# Tuning a minibinder against a Bacillota ABC transporter ATP-binding protein

Target sequence: MSDVIIKTNGLTKDYGKGRGIFDINLEVHKGEVFGFVGTNGSGKTTTIRNMMGFIRPDSGSSTIDGLDSWKSSADIMKNVSYVPGEIAFPALKTGTEFLKSQAKYLGVTDFKYMNHIIELLQLDPTANLKRMSKGMKQKTAIVAALMGEKQILVLDVNWGNSFGGASSI

Starting minibinder, 66 residues: MKRRYVKREIYYDEDEDQYYVVPHYYEEDDDGDEKELGTHPLKIPIDPEDAEQLIDEDDNTTFYVI

In silico complex, binder last:
Amino acid sequence: MSDVIIKTNGLTKDYGKGRGIFDINLEVHKGEVFGFVGTNGSGKTTTIRNMMGFIRPDSGSSTIDGLDSWKSSADIMKNVSYVPGEIAFPALKTGTEFLKSQAKYLGVTDFKYMNHIIELLQLDPTANLKRMSKGMKQKTAIVAALMGEKQILVLDVNWGNSFGGASSI
Amino acid sequence: MKRRYVKREIYYDEDEDQYYVVPHYYEEDDDGDEKELGTHPLKIPIDPEDAEQLIDEDDNTTFYVI
């Protein structure tokens, strides 16, 4: 029980007309690889947005490391990296420029780990961000999320489309 | 004791018809001096209802059209 790192209790966000999340109760334990799987309209992205403190719930609560997701998001960000399902880069030209800006912000000066991830993912970071495929954008965002070596990684990936059609998730 | 808080930028992309939030994280020291700790590296898609709520209800939210 003391190893629960992310928890929601009755988490609810009602957008009307049946849209939203209702009474979401989940626990993620320390040391787990956290990823959401779901079909379109499953509410996973809304749940993650609340857990990250990007939006405010109507009722219930979400905590990360015991800190309230909405009230304490500035404290939470120290230990959490997040990759959204849709990647929208800031106004920079190349993946290299984006990754350098993130390294500077995070205080990362030894690039061995970052370069290893780039090689493993077969990413060309010199490519123009606007011309990147969806997969290249995801790889670039993953490099940024991993380089800071944060303790918690939250991935909002839609891998269920190819697998959900076969496995009936 | 240092106090941490968030200032939010909301962007509306007319071409994509999409709202985004970018949180900026700050720390205020005991002397009242403020410094920015960072921001999320990516623009985060949000629904229009959430954008409107943040714009209307949070004095620390700034709105831009891009």

The site on this ATP-binding protein mixed nonpolar and charged surfaces. The binder's loop from His40 to Asp47 ran across target residues including Phe54, Ile55, Tyr82, Ala88 and Phe89. Its helix faced the target's Lys13, Tyr15, Arg19 and Trp70, while its first two strands reached the target helix bearing Ser73 to Lys78.

All structures and binding changes here were predicted by computation, and none was confirmed by measurement. Each candidate was built on the incumbent, the best design up to that point, and compared with it.

## 1. Y20K/D50M

Y20K/D50M yielded a binder predicted to grip the target less firmly than the incumbent, here the starting design. Binder Tyr20 had rested on target Ala88, whereas lysine found no stable partner. In the binder's helix, Asp50 had formed a salt bridge with target Lys13 and a hydrogen bond to Tyr15. Methionine could make neither and simply lay against Ile55 and Arg56. Either mutation could explain the loss.

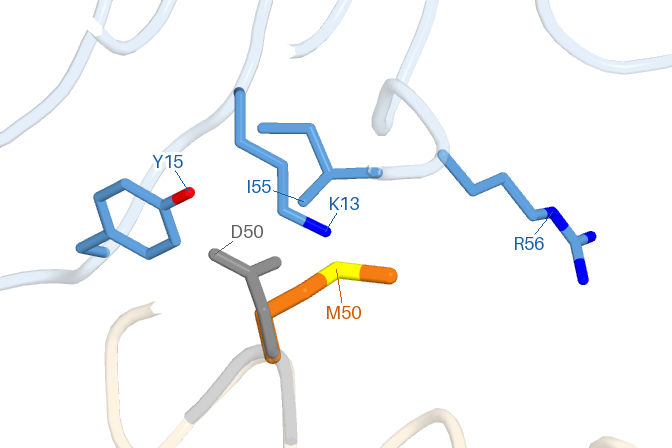
D50M near target Lys13, Tyr15, Ile55 and Arg56, with the old side chain gray, the new one orange and target residues blue. These views use one predicted model apiece and draw its polar contacts as dashes; the description keeps to bonds found in a majority of the models.

## 2. R8I/I46H

Variant R8I/I46H showed a large loss in predicted affinity. Binder Arg8, on the first strand, had lain against target Trp70, and loop residue Ile46 against target Ile55. The mutant could not be placed reliably on the target, so its contacts and each mutation's share of the damage were unknown.

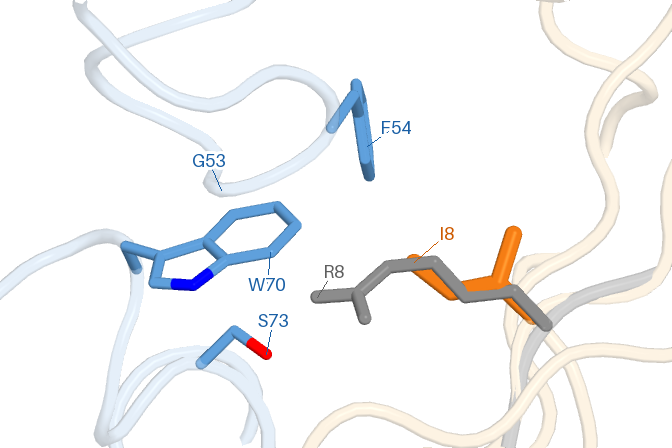
R8I with target Gly53, Phe54, Trp70 and Ser73.

## 3. I46T

Per the model, binding after I46T moved downward. Where the binder's isoleucine had sat against target Ile55, the smaller, more polar threonine only grazed Ile55 and Arg49. This lone mutation suggested that position 46 needed enough hydrocarbon to reach its nonpolar partner.

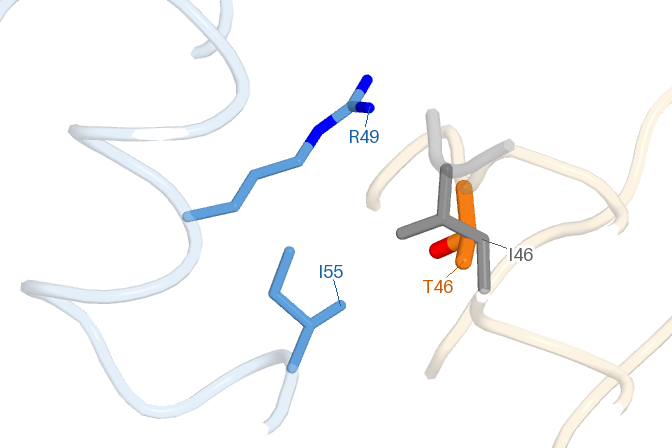
I46T with target Arg49 and Ile55.

## 4. Q53H

Once Q53H was introduced, the predicted interaction weakened. Like the glutamine in the binder's helix, histidine hydrogen-bonded to target Lys13, and it added contact with Arg56. The contacts did not explain the decline.

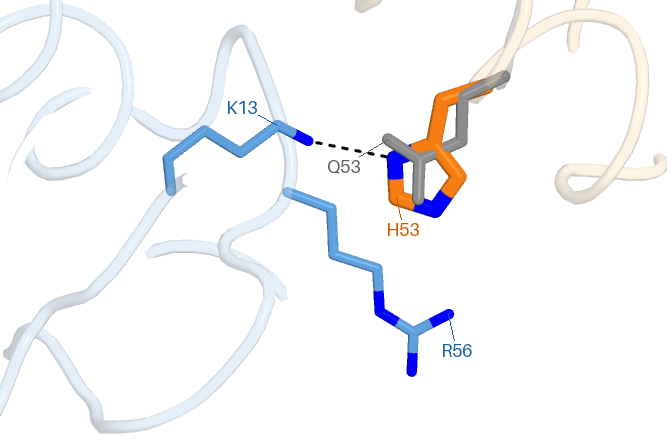
Q53H with target Lys13 and Arg56.

## 5. I44L/D47S

With I44L/D47S, the binder was expected to bind less readily. Leu44 kept isoleucine's contacts with target Phe54 and Tyr82, but Ser47 gave up aspartate's salt bridge to target Arg49. Binder Tyr20, His40 and Ile46 also lost contacts, although Lys43 gained one with target Phe89. The loop may have settled differently, through either mutation.

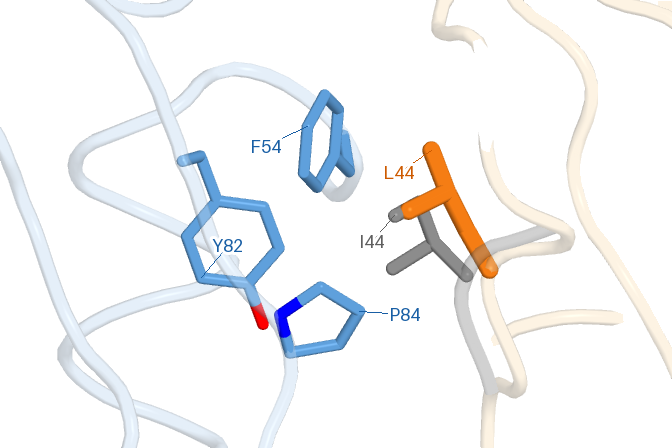
I44L with target Phe54, Tyr82 and Pro84.

## 6. T39W/K43V

The T39W/K43V variant seemed, in the model, to bind about as strongly as the incumbent. Despite its bulk, Trp39 on the binder's third strand only skimmed the surface around target Tyr105, much as threonine had. Val43 lost lysine's backbone hydrogen bond to target Ala88. New contacts from binder Leu42 and Ile44 may have offset this and other losses.

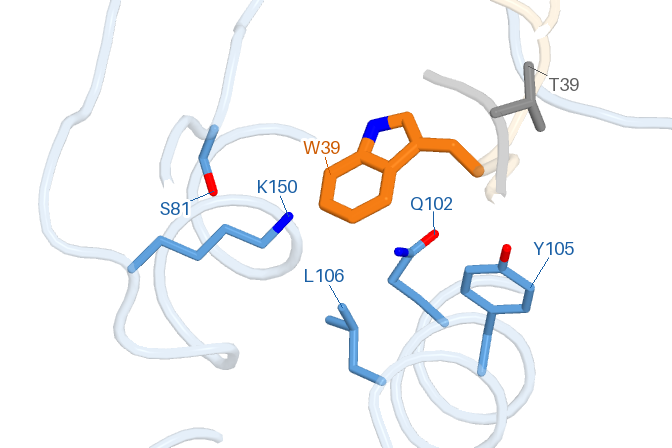
T39W with target Ser81, Gln102, Tyr105, Leu106 and Lys150.

## 7. R4H/D47W

R4H/D47W gave a binder predicted to hold the target just as firmly. Arg4, on the binder's first strand, had paired with target Asp75 but sat near the like-charged Lys78. Histidine hydrogen-bonded to both. Trp47 traded the Arg49 salt bridge for contact with target Tyr15. Both salt bridges appeared replaceable, and the incumbent stayed.

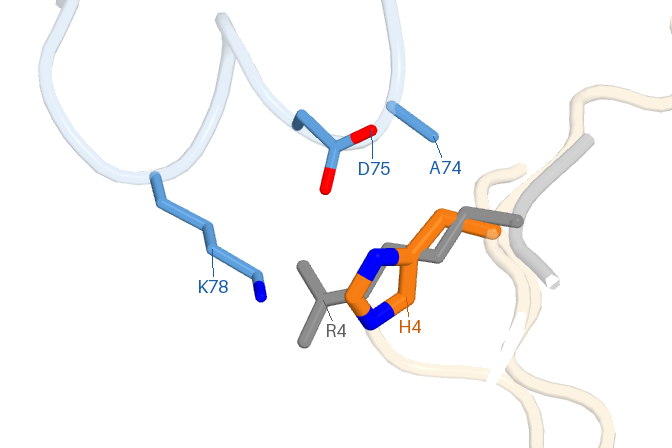
R4H with target Ala74, Asp75 and Lys78.

## 8. R4K/D50M

For R4K/D50M, predicted affinity fell sharply. Binder Lys4 reproduced arginine's contacts, which directed suspicion toward Met50. It touched target Lys13, Tyr15 and Ile55, but without aspartate's salt bridge or hydrogen bond. Nearby binder residues Ile46, Asp47 and Glu49 lost contacts too, hinting that Asp50 held this region in place.

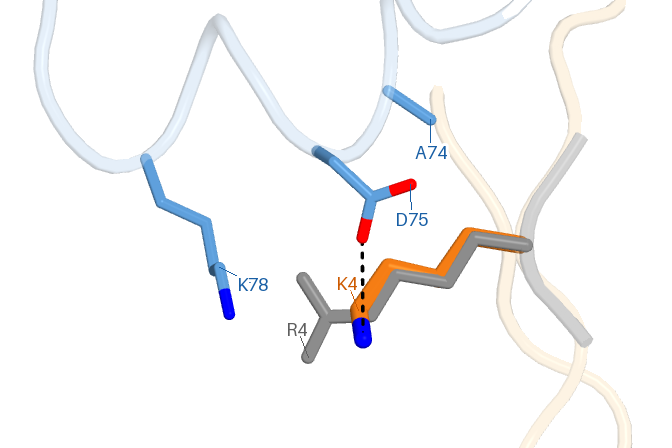
R4K with target Ala74, Asp75 and Lys78.

## 9. K43M/D58E

Modelled binding after K43M/D58E moved upward. Binder Met43 kept the backbone hydrogen bond to target Ala88 and extended its contacts to Phe89 and Pro90, nonpolar neighbours suited to an uncharged, flexible side chain. In a later binder loop, Asp58 had lacked a steady partner. Glutamate, one carbon longer, formed a salt bridge with target Arg56 and leaned on Trp70. Either could have helped, and both entered the new incumbent.

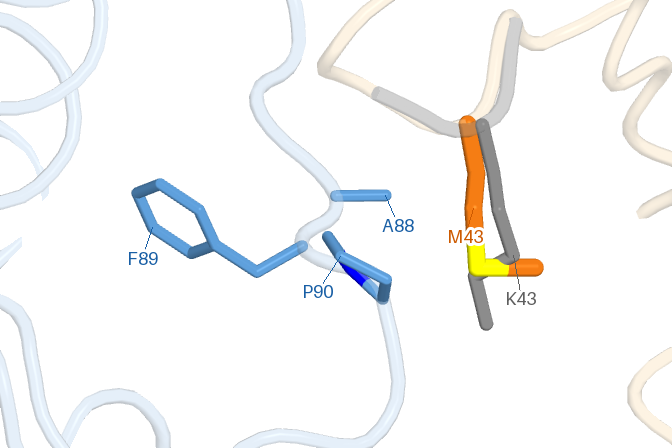
K43M with target Ala88, Phe89 and Pro90.

## 10. T39P

Once T39P was introduced, the predicted interaction strengthened. Binder Thr39 had only brushed target Gln102, while proline set its ring against Tyr105. Proline often pairs well with aromatic rings and restricts the backbone, and either property may have mattered. The gain came although binder His40 lost the contact and hydrogen bond it had in the incumbent with target Tyr82. Pro39 was carried forward.

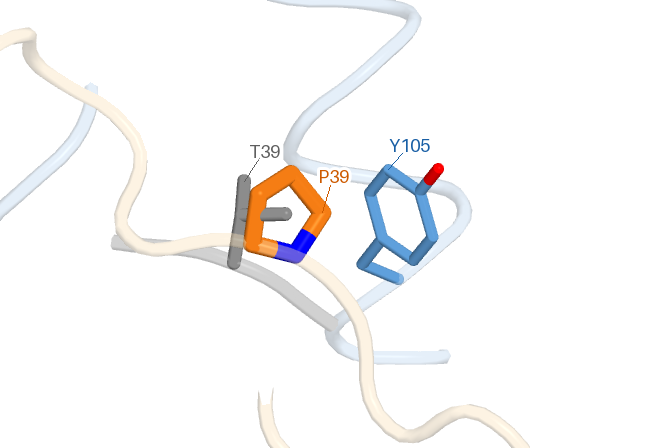
T39P with target Tyr105.

## 11. E36V/P39Y

Carrying E36V/P39Y, the binder was predicted to bind less readily. On its third strand, position 36 remained at the fringe of target Tyr105. Tyr39 retained contact with Tyr105 and added a hydrogen bond to target Ser101, so the contacts offered no clear cause. Proline's shape or rigidity may have been missed, though Val36 could not be excluded.

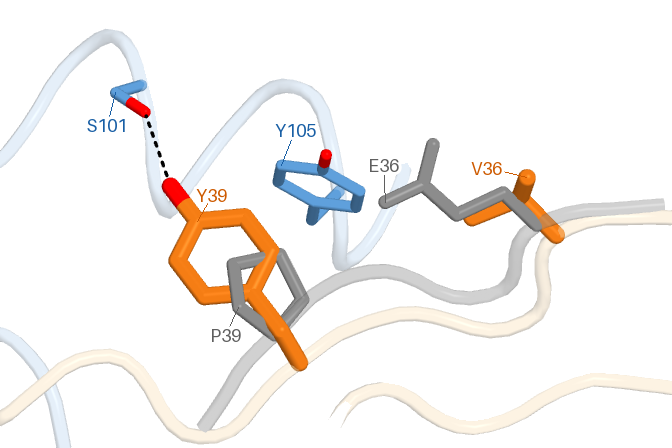
P39Y and E36V with target Ser101 and Tyr105.

## 12. L37I/D50Y

The L37I/D50Y variant appeared to bind far less strongly than the incumbent in the prediction. Binder position 37 was marginal to the interface with either side chain. Tyr50 lay against target Tyr15 and Ile55 but lacked aspartate's polar bonds, and binder Ile46 and Asp47 again lost their partners. An aromatic ring seemed a poor substitute for the carboxylate.

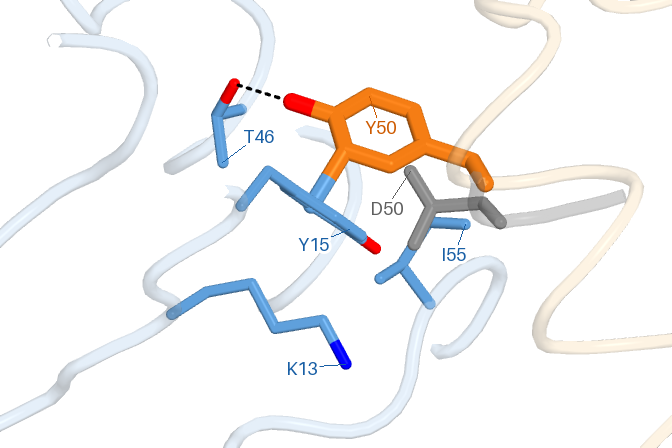
D50Y with target Lys13, Tyr15, Thr46 and Ile55.

## 13. V6M/I44Q

V6M/I44Q produced a binder with a much weaker computed grip. Met6, on the binder's first strand, hardly reached the target, like valine before it. Gln44 still met target Phe54 and Tyr82, but placed a polar amide against aromatic rings, plausibly shedding water without compensation. The salt bridges of binder Arg4 and Asp47 also disappeared. Gln44 was the likelier cause, though it was not tested alone.

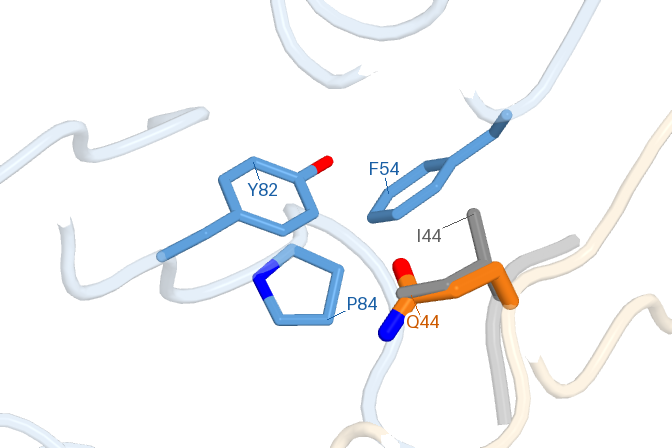
I44Q with target Phe54, Tyr82 and Pro84.

## 14. D47N

Variant D47N was about level with the incumbent in predicted affinity. Removing the binder's charge here ended the salt bridge to target Arg49, and asparagine rested against Tyr15 instead. As with Trp47, that exchange seemed to cost little. The incumbent remained.

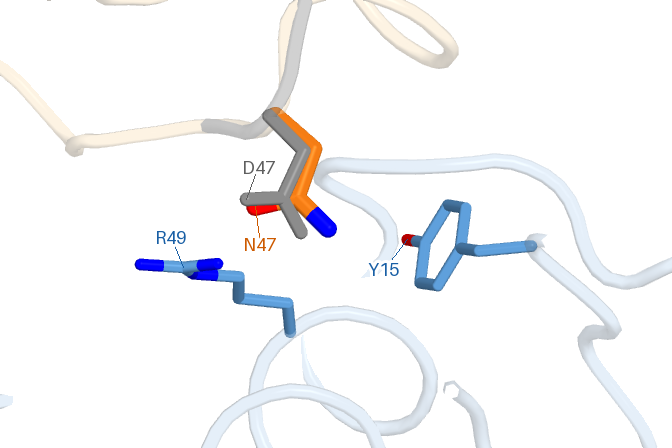
D47N with target Tyr15 and Arg49.

## 15. M43I/E58M

According to the model, M43I/E58M shifted binding downward. Binder Ile43 preserved methionine's contacts, including the backbone hydrogen bond. Met58 still touched target Arg56 and Trp70 but could not form a salt bridge, and binder Tyr20 slipped off target Ala88. The missing charge was one possible cause, and isoleucine's branched shape another.

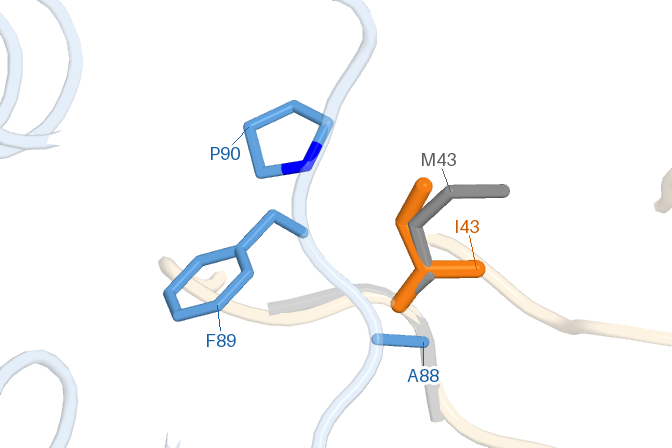
M43I with target Ala88, Phe89 and Pro90.

## 16. D50Q/E58D

With D50Q/E58D in place, the predicted interaction weakened greatly. Binder Gln50 hydrogen-bonded to target Tyr15 and Arg49 but lost the salt bridge to Lys13, and binder Ile46 again left target Ile55. The shorter Asp58 fell out of contact with Arg56 and Trp70. Neutral hydrogen bonding at position 50 apparently did not make up for these losses.

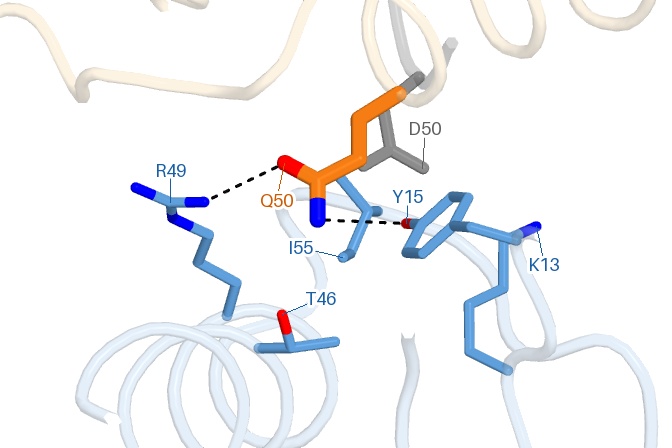
D50Q with target Lys13, Tyr15, Thr46, Arg49 and Ile55.

## 17. P45V/E58D

Bearing P45V/E58D, the binder was expected to bind about as before, so the incumbent stood. Loop position 45 hydrogen-bonded to target Arg49 through its backbone, which valine did as well as proline. Asp58 again made no lasting contact, while binder Arg8 gained a hydrogen bond to the backbone of target Gly53. Unless something compensated here, E58D cost little, pointing to Gln50 as the main problem in candidate 16.

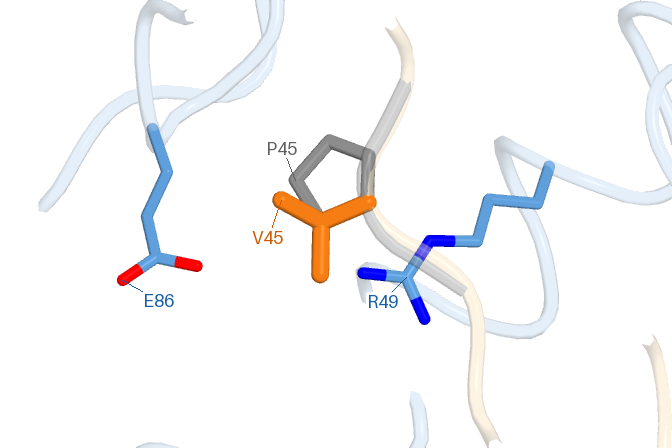
P45V with target Arg49 and Glu86.

## 18. H40F/T61V

The H40F/T61V variant was predicted to bind more strongly than the incumbent. Binder His40 had touched target Phe54, and the more hydrophobic phenylalanine also engaged Met77 and Tyr82. Position 61, on the binder's fourth strand, had no steady target contact before or after, so Phe40 was the likelier contributor, although it was not isolated. Binder Arg8 gained the hydrogen bond to target Gly53, and Asp47 lost its salt bridge. Both mutations were kept.

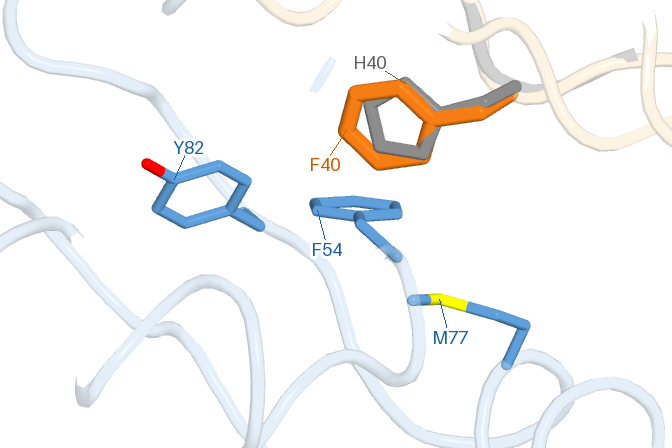
H40F with target Phe54, Met77 and Tyr82.

## The resulting design

Candidate 18 was the best overall, combining T39P/H40F/K43M/D58E/T61V. Its predicted binding was far better than that of the starting design, and its interface was modelled with confidence.

Final sequence: MKRRYVKREIYYDEDEDQYYVVPHYYEEDDDGDEKELGPFPLMIPIDPEDAEQLIDEEDNVTFYVI

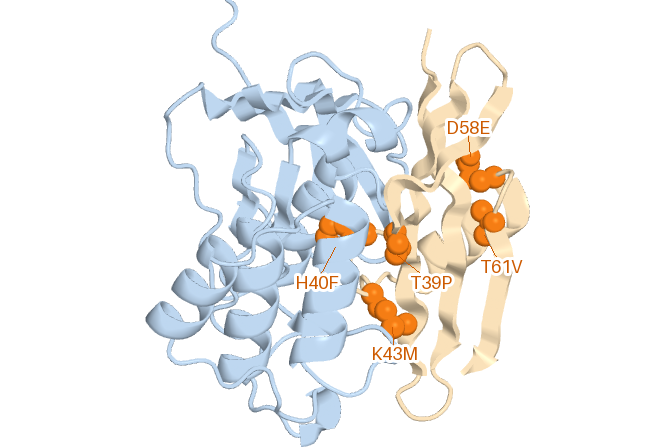
The whole final complex, with the target pale blue, the binder pale orange and side chains that differ from the start as orange spheres.

## What this target wants

The predictions favored a largely nonpolar binder segment from position 39 to 46. Pro39 suited target Tyr105, Phe40 met Phe54, Met77 and Tyr82, and Met43 covered Ala88 to Pro90. Ile44 and Ile46 lay against target Phe54 and Ile55. Binder Pro41 and Leu42 also carried this surface but were never varied.

Among the binder's polar residues, the predictions most consistently favored Asp50, paired with target Lys13 and Tyr15. Every candidate replacing it fared worse, though each had a second mutation. Glutamine was preferred to histidine at 53. Glu58 reached target Arg56, but its benefit was uncertain, and positions 4, 45 and 47 tolerated some substitutions.

The predictions argued against removing the charge at 50, placing polar side chains at 44 or 46, and assuming that an added contact means a better design.